# Nanobody swaps against a rhodanese-like domain protein

The target is a rhodanese-like domain-containing protein from Arcobacteraceae.

Target sequence: MKSLILTSIISFTLSTTLLATEIKRAPTPSKDTAKTTLGLYVKAKDAQDYLQKDKDAILIDVRTPSELMFIGMSKRVDFHIPFKILDSSIYSEKTKAYNMKKNKYFLKEILFELKKAKTNKNTPIFITCRSGSTRSAPVVNILAKEGFTNVWTITDGFQGSKQKDGKLKGQRVINGLQHSGYEWSTKLDKNKIWYKCKYKDLYSIKDKKECTK

Starting nanobody, numbered sequentially along the chain: QVQLVESGGGSVQAGGSLRLSCAASGYTDRIFILGWFRQAPGKEREGVAALSTITGTTYYADSVKGRFTVSLDNAKNTVYLQMNSLKPEDTALYYCAADTNLGADRLPPSYYDYWGQGTQVTVSA

Modelled complex:
């Protein structure tokens, strides 16, 4: 009776299979603002396929709260920390729209959630913004600077690309998490989303006072 | 809220080694950085080594780089300082400290909000 041999074979096969099912890489983006120091790029569908298999992997949405409210958020998101927030006092000539300002406490807030989730430097972390063009890559670089080594930008973001022709021209209906076949909703889980002063215990004494009480 | 208890101090001759330990207890889930500090008589407290509890990234003062090693046992919430090739200049009261608010830097003492009582290290010529 050779039970030891069966155990050894199963262990080797399982270990090899886990190493062989790595995250599928996407091409390097052409825009410099979308490039990262880690060089780890993934399409939204491939990220979701991986996230379904690896329950310890983390998906972070770094869009504004209003983008979640009106456009929706993936049900797989572990937590939402906005990289920038609306600044309704300033018009942007560059974008011909409302300006956005940095979330002053972004780094403290995202590291607090990563600590709470018991991540380590090698944990697969996926960062999504609207399109993958300008927000997710700087977040990856911030986390890489803190010592995380396995942080991926989702290059087609949540909403993906604009359709170029036809009656849906100009609408973001091509690719992205929203069009990947995985669940998303505008019904947001209150435990996953950011709201003003949720993390007030991380703030300076001055800024904590502005959270009232 | 957070308690830090150091151990492992003592006397040793130059060239020797000591290993300090610091057990953290209480509300440890919010400890982002654990650090080692020292204060010699007549001098200000200075950072020696620090470690991220999330990534394991380490930071060292230039005066100890290559001789001291900081490490963490996350399961025991215990940070260690292995001190090798000790010099008389390393004689000091050594403190463990925790940063629960994620300060801007890793070695300045002003960024740490919890402190141990200290353990004496004496290195004789």
């Amino acid at each position: 009776m050779k039970s030891l041999i069966l155990t050894s074979i199963i262990s080797f096969t399982l270990s090899t299979t886990l190493l062989a099912t790595e995250i599928k890489r996407a091409p390097t983006p052409s825009k410099d603002t979308a490039k990262t120091t880690l060089g780890l790029y993934v399409k939204a569908k491939d990220a979701q396929d991986y996230l379904q298999k690896d329950k310890d992997a983390i998906l972070i949405d770094v869009r504004t709260p209003s983008e979640l409210m009106f456009i929706g958020m993936s049900k797989r998101v572990d937590f939402h920390i906005p990289f920038k927030i609306l600044d309704s006092s300033i018009y942007s000539e560059k974008t011909k729209a409302y300006n956005m300002k940095k979330n002053k406490y972004f780094l403290k807030e995202i590291l607090f959630e990563l600590k709470k989730a018991k991540t380590n430097k090698n944990t697969p972390i996926f960062i999504t913004c609207r399109s993958g063009s300008t927000r997710s890559a700087p977040v990856v670089n911030i986390l890489a600077k803190e010592g995380f080594t396995n942080v991926w930008t989702i290059t087609d973001g949540f909403q993906g690309s604009k359709q170029k022709d036809g009656k849906l021209k100009g609408q973001r209906v091509i690719n992205g998490l929203q069009h990947s076949g995985y669940e998303w909703s505008t019904k947001l889980d209150k435990n996953k989303i950011w709201y003003k002063c949720k993390y007030k215990d991380l703030y300076s004494i001055k800024d904590k006072k502005e959270c009232t009480k | 809220q957070v308690q830090l208890v150091e151990s492992g101090g003592g006397s040793v001759q130059a060239g020797g080694s000591l290993r300090l330990s610091c057990a953290a207890s209480g509300y440890t889930d919010r400890i982002f950085i654990l650090g080692w500090f020292r204060q010699a008589p007549g001098k200000e407290r200075e950072g020696v080594a620090a470690l991220s509890t999330i990534t394991g990234t380490t930071y060292y003062a230039d005066s100890v780089k290559g001789r001291f090693t900081v490490s963490l046992d996350n399961a025991k919430n215990t940070v260690y300082l292995q001190m090798n090739s000790l010099k008389p200049e390393d004689t000091a009261l050594y403190y463990c400290a925790a940063d629960t608010n994620l300060g801007a830097d890793r070695l300045p003492p002003s960024y740490y909000d919890y402190w141990g009582q200290g353990t004496q290290v004496t290195v004789s010529a």

All structures and outcomes here are computed predictions, and none has been tested experimentally.

## CDR loops near the target's Lys115 and Glu146

Following D29E+R106T, the target was predicted to be bound far worse than by the starting design, the first running best. In CDR1, Asp29 had only grazed the target's Lys115, while Arg106 in CDR3 had formed a salt bridge with the target's Glu146. The variant had no reliable pose. Threonine is short and uncharged, so losing that bridge was the likelier cause, though neither swap was isolated.

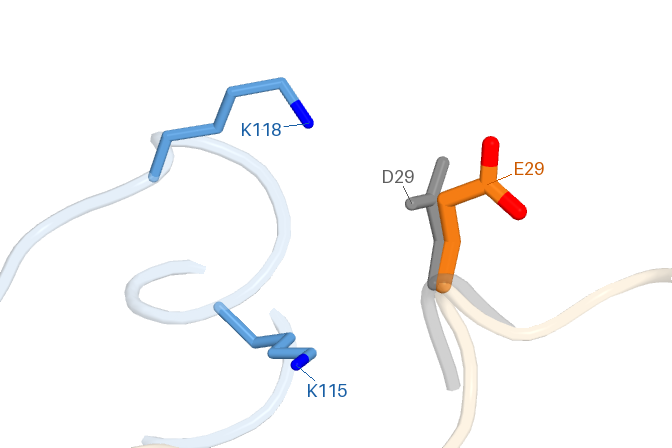
D29E overlaid on the earlier pose near Lys115 and Lys118, with the old side chain gray, the new one orange and target residues blue. Here and below, any dashes link polar atoms that lie close in one sampled model; the text goes by what most predictions agree on, which may be fewer bonds.

In the next trial, T57V+R106K seemed favorable to predicted binding, and the variant became the running best. Lysine preserved the salt bridge to Glu146. In CDR2, Thr57 had brushed the target's Glu146 and Gly147, whereas Val57 packed against Gly147, whose lack of a side chain may suit a small nonpolar neighbor. Binder Thr28 gained a backbone hydrogen bond to Lys115, and the backbone bond to the target's Lys108 passed from Asn101 to Thr100. The two swaps shared the credit.

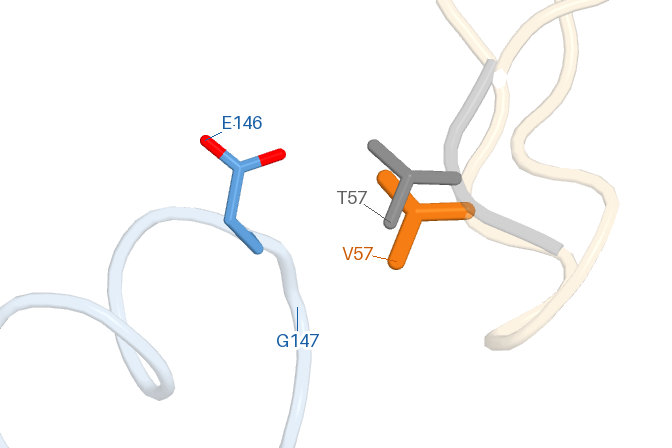
T57V beside the target's Glu146 and Gly147.

Given T55V, the binder was expected to bind worse than the running best. Thr55 in CDR2 had rested against the target's Lys121, Gly147 and Phe148 and hydrogen-bonded to the backbone of Glu146. Valine, similar in shape but lacking the hydroxyl, kept the packing and lost the bond. The backbone bonds from binder Thr28 and Ile31 to Lys115 also vanished, suggesting that the hydroxyl helped seat more than its own loop.

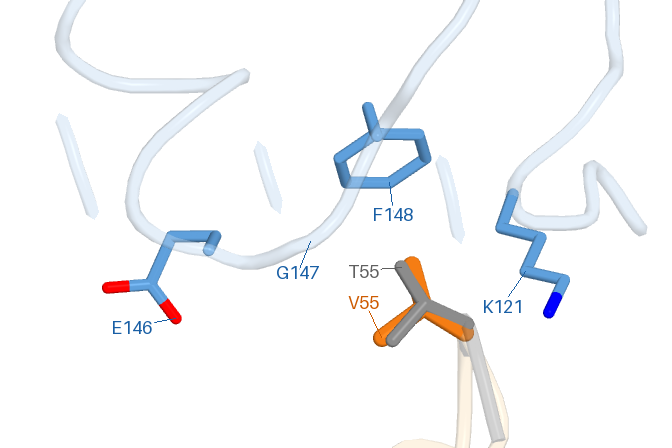
T55V among the target's Lys121, Glu146, Gly147 and Phe148.

## The target's Leu111 helix and the Phe148 loop

The prediction for F32M+L102N was strongly affinity-reducing, with no dependable pose. Phe32 in CDR1 had covered the target's Leu111 and Phe112, and Leu102 in CDR3 had lain against Leu107, Lys108 and Leu111 on the same helix. Trading a rigid ring for flexible methionine could have loosened this largely nonpolar patch, as could adding a polar amide, but the effects could not be separated.

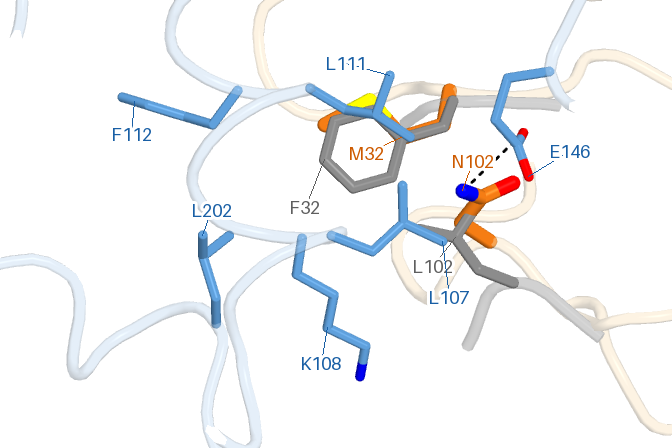
F32M+L102N with the target's Leu107, Lys108, Leu111, Phe112, Glu146 and Leu202.

Introduced into the running best, T55Y produced a large loss in predicted binding. Tyrosine could not be placed with confidence where threonine had fitted against Lys121, Gly147 and Phe148. Its hydroxyl sits at the far end of a bulky ring, so together with the valine result this suggested that the site wanted a side chain both small and polar.

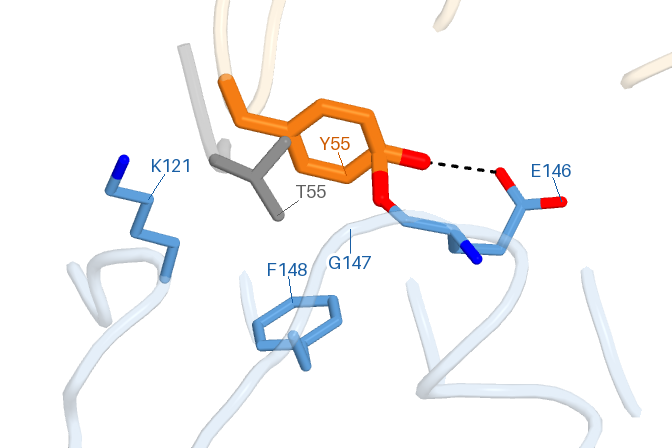
T55Y near the target's Lys121, Glu146, Gly147 and Phe148.

Following T28S+F32S in CDR1, modelled binding was far worse than for the running best, and the pose became uncertain. Thr28 had bonded to Lys115 through its backbone, which serine could also offer. Serine could hardly replace the ring of Phe32 over Leu111 and Phe112, making that swap the more plausible cause.

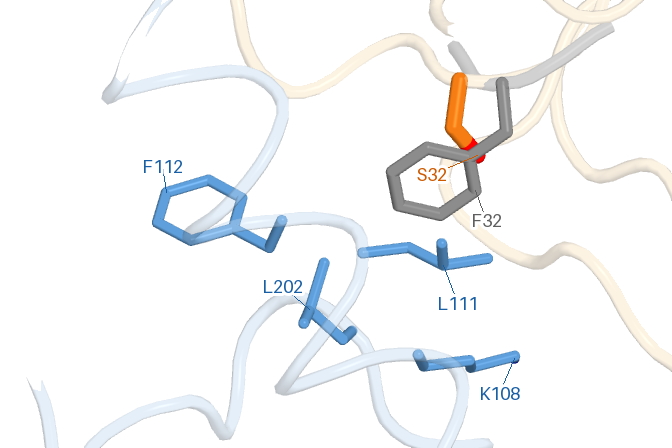
F32S facing the target's Lys108, Leu111, Phe112 and Leu202.

Placed in the running best, I54V appeared unfavorable to predicted binding. Ile54 in CDR2 had packed against the target's Leu111, Lys115 and Phe148. Valine, one carbon shorter, reached only Leu111 and Phe148, and neighboring Thr55 lost its bond to Glu146. In this setting, the extra carbon seemed to help hold the loop in place.

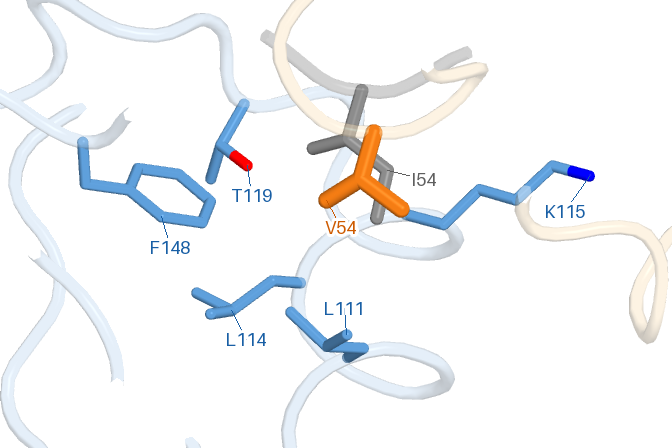
I54V among the target's Leu111, Leu114, Lys115, Thr119 and Phe148.

## CDR3 and the neighboring loops

With L102G, the binder was expected to bind the target better, and this variant became the running best. Leucine's packing on Leu107, Lys108 and Leu111 gave way to glancing contacts with Leu107, Leu111 and Glu146, and binder Thr100 lost its bond to Lys108. In exchange, binder Gly103 made a backbone hydrogen bond to Glu146, and Arg30 in CDR1 packed against the target's Asp201. Glycine probably gave CDR3 the room and flexibility to settle differently, which outweighed the lost packing.

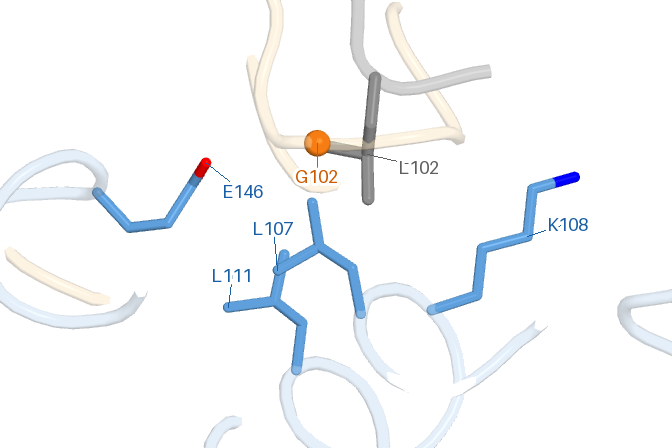
L102G beside the target's Leu107, Lys108, Leu111 and Glu146.

The forecast for I54V+V57T in CDR2 was a large reduction in affinity. Val54 kept Lys115 and Phe148 but exchanged Leu111 for the target's Leu114. Thr57 skimmed Lys121 and Gly147, just as Val57 had in the running best. The direction agreed with the earlier I54V trial, but these modest contact changes did not explain the size of the drop.

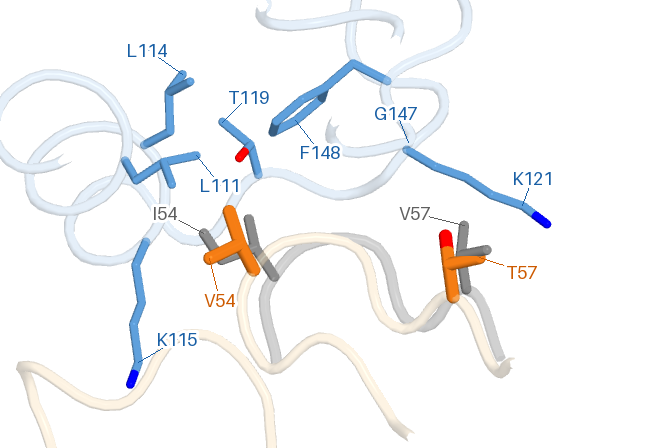
I54V+V57T with the target's Leu111, Leu114, Lys115, Thr119, Lys121, Gly147 and Phe148.

## CDR1 along the target's Phe112 and Lys115

Introduced together, D29N+F32Q produced a steep loss in computed binding and left no trustworthy pose. In the running best, Asp29 lay against Phe112, while Phe32 spanned Lys108, Leu111 and Phe112. Asparagine removed a charge, and glutamine put a polar group on a greasy surface. Every replacement of Phe32 had fared badly, which pointed to the ring, although each had come with a second swap.

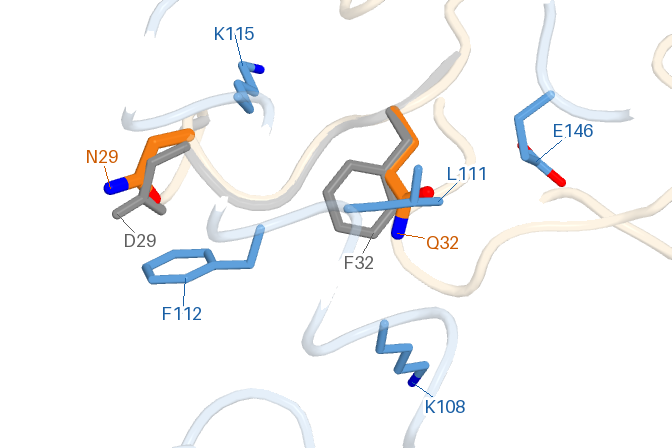
D29N+F32Q overlaid on the earlier pose, with the target's Lys108, Leu111, Phe112, Lys115 and Glu146.

Following I31L, the target was predicted to be bound far worse than by the running best, again without a credible pose. Ile31 had engaged Lys115 through a backbone hydrogen bond, so its contacts did not explain why an isomer fared so poorly. Isoleucine branches closer to the backbone than leucine does, and may have helped shape CDR1.

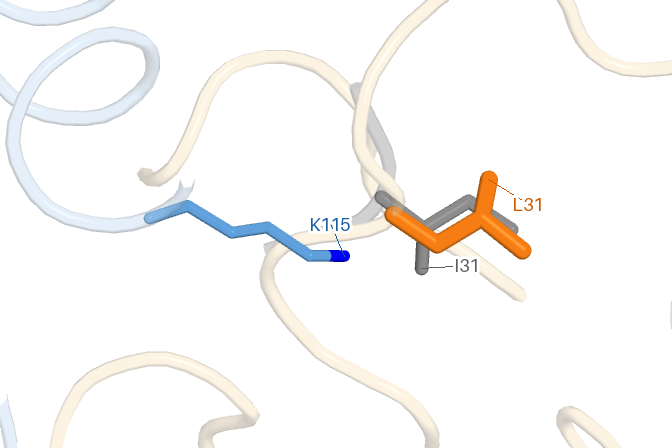
I31L overlaid on the earlier pose, beside the target's Lys115.

It seemed that D29E+I33T was favorable to modelled binding, and the pair was carried into the running best. Glu29 only brushed Phe112 and Lys115, where Asp29 had packed on Phe112, and neither residue at binder position 33 touched the target steadily. Binder Arg30 lost its packing on Asp201 and came near the like-charged Lys108. These contacts offered no clear reason for the gain. The presence of D29E here did, however, deepen the suspicion on R106T in the first trial.

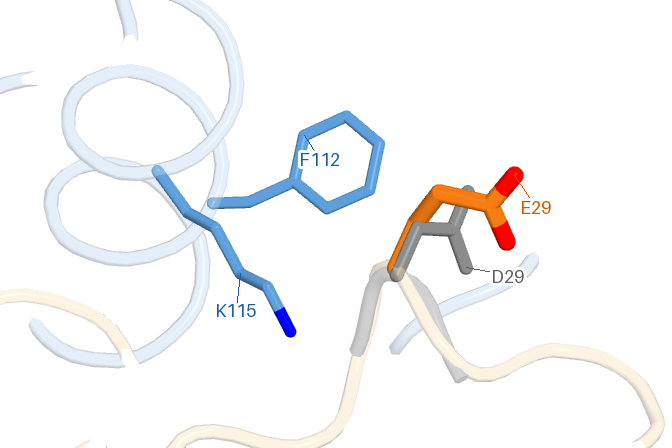
D29E near the target's Phe112 and Lys115.

## CDR edges at the target's Lys145 and Leu202

Given T28H+A104L, the binder was expected to bind far worse than the running best. His28 kept the backbone bond to Lys115, and Leu104 in CDR3 lay against the target's Lys145 as alanine had. Binder Glu29 even gained packing on Phe112, and Arg30 moved away from Lys108. Either larger side chain might have strained its loop, but the contacts left the loss unexplained.

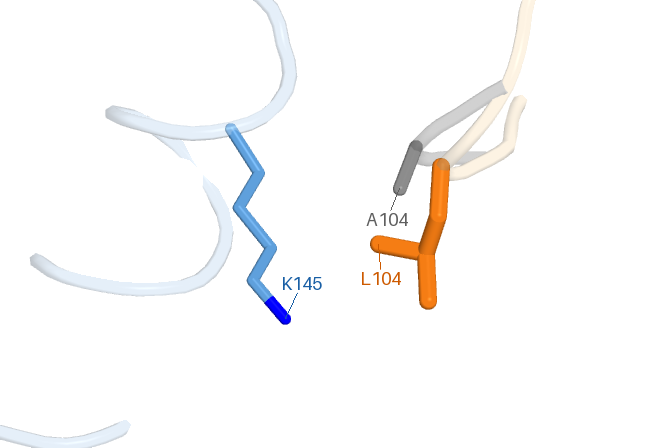
A104L against the target's Lys145.

R30S+I54V was predicted to be roughly affinity-neutral, and the running best stayed. Arg30 had packed on the target's Leu202 and hydrogen-bonded to the backbones of Asp201 and Leu202. Serine merely grazed Leu202, but it removed the positive charge near Lys108. Val54 lost Leu111 while keeping Leu114, Lys115 and Phe148. Elsewhere in the binder, Tyr27 reached Leu202, Thr55 made a backbone-to-backbone bond with Lys121, and Thr53 traded its hydrogen bond to Lys115 for packing. These adjustments may have offset the cost that valine had shown before.

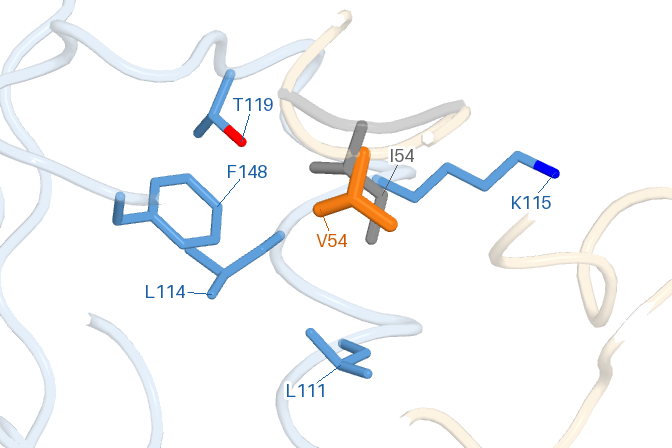
I54V with the target's Leu111, Leu114, Lys115, Thr119 and Phe148.

Introduced into the running best, Y27F+T28I produced essentially no net change in predicted binding and was not kept. In CDR1, Phe27 retained tyrosine's packing on Phe112 and Asp201 and added Leu202, while Ile28 preserved the backbone bond to Lys115. Neither hydroxyl appeared essential.

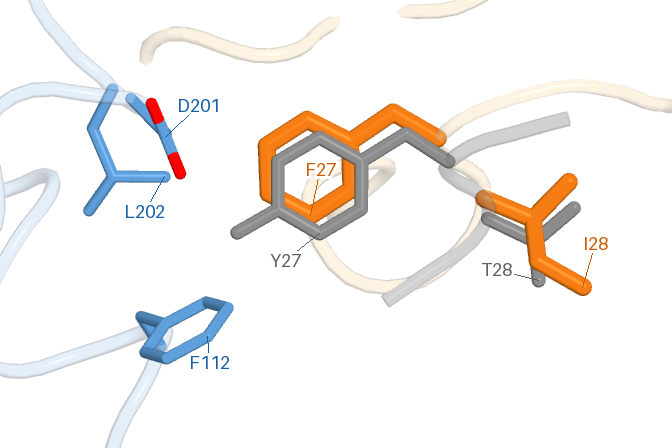
Y27F+T28I near the target's Phe112, Asp201 and Leu202.

Following G102K in CDR3, computed binding was far worse than for the running best, with no convincing pose. Gly102 had sat lightly against Leu107, Leu111 and Glu146. Lysine probably crowded that space and brought a positive charge near the target's Lys108, consistent with glycine having outperformed leucine here.

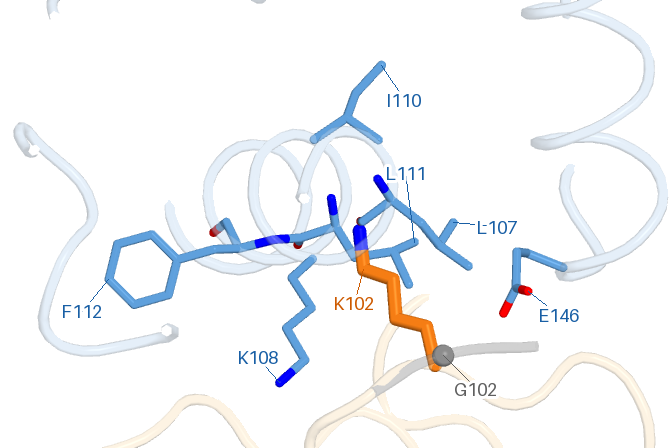
G102K overlaid on the earlier pose, with the target's Leu107, Lys108, Ile110, Leu111, Phe112 and Glu146.

## What this target wants from a binder

The best design overall carried D29E+I33T+T57V+L102G+R106K. It was predicted to bind far better than the start, with a confidently modelled interface.

Final nanobody: QVQLVESGGGSVQAGGSLRLSCAASGYTERIFTLGWFRQAPGKEREGVAALSTITGVTYYADSVKGRFTVSLDNAKNTVYLQMNSLKPEDTALYYCAADTNGGADKLPPSYYDYWGQGTQVTVSA

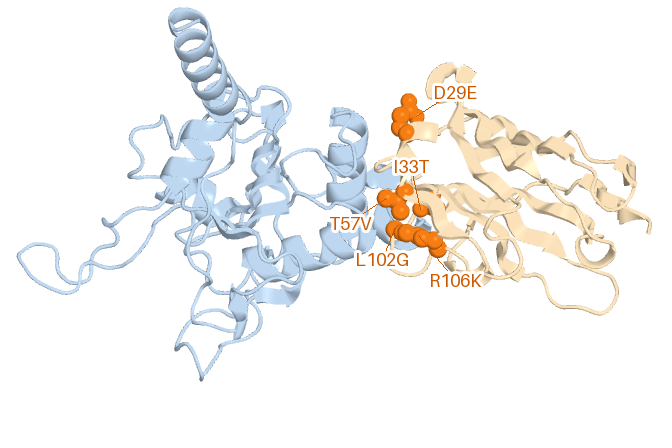
The final complex, with the target pale blue, the binder pale orange and side chains that differ from the start as orange spheres.

The predictions favored nonpolar cover for the target's Leu111 helix: Phe32 over Leu111 and Phe112, an aromatic ring at binder position 27, and Ile54 reaching Leu111, Leu114, Lys115 and Phe148. Hydrogen bonds surrounded this core. The target's Lys115 was held by Thr53 and the backbones of Thr28 and Ile31, and its Lys108 by Asn101.

Around the target's Glu146 and Gly147, the models favored a positive charge at binder position 106, glycine at 102 with the Gly103 backbone bonding to Glu146, and compact residues at 55 and 57. Threonine was preferred at 55, although its bond to Glu146 was absent from the final model.

The clearest swaps to avoid, each predicted to harm binding on its own, were I31L, T55V, T55Y, G102K and, less consistently in combination, I54V. Replacing Phe32, removing the charge at 106 and introducing His28 or Leu104 also looked risky, though that evidence came only from paired swaps.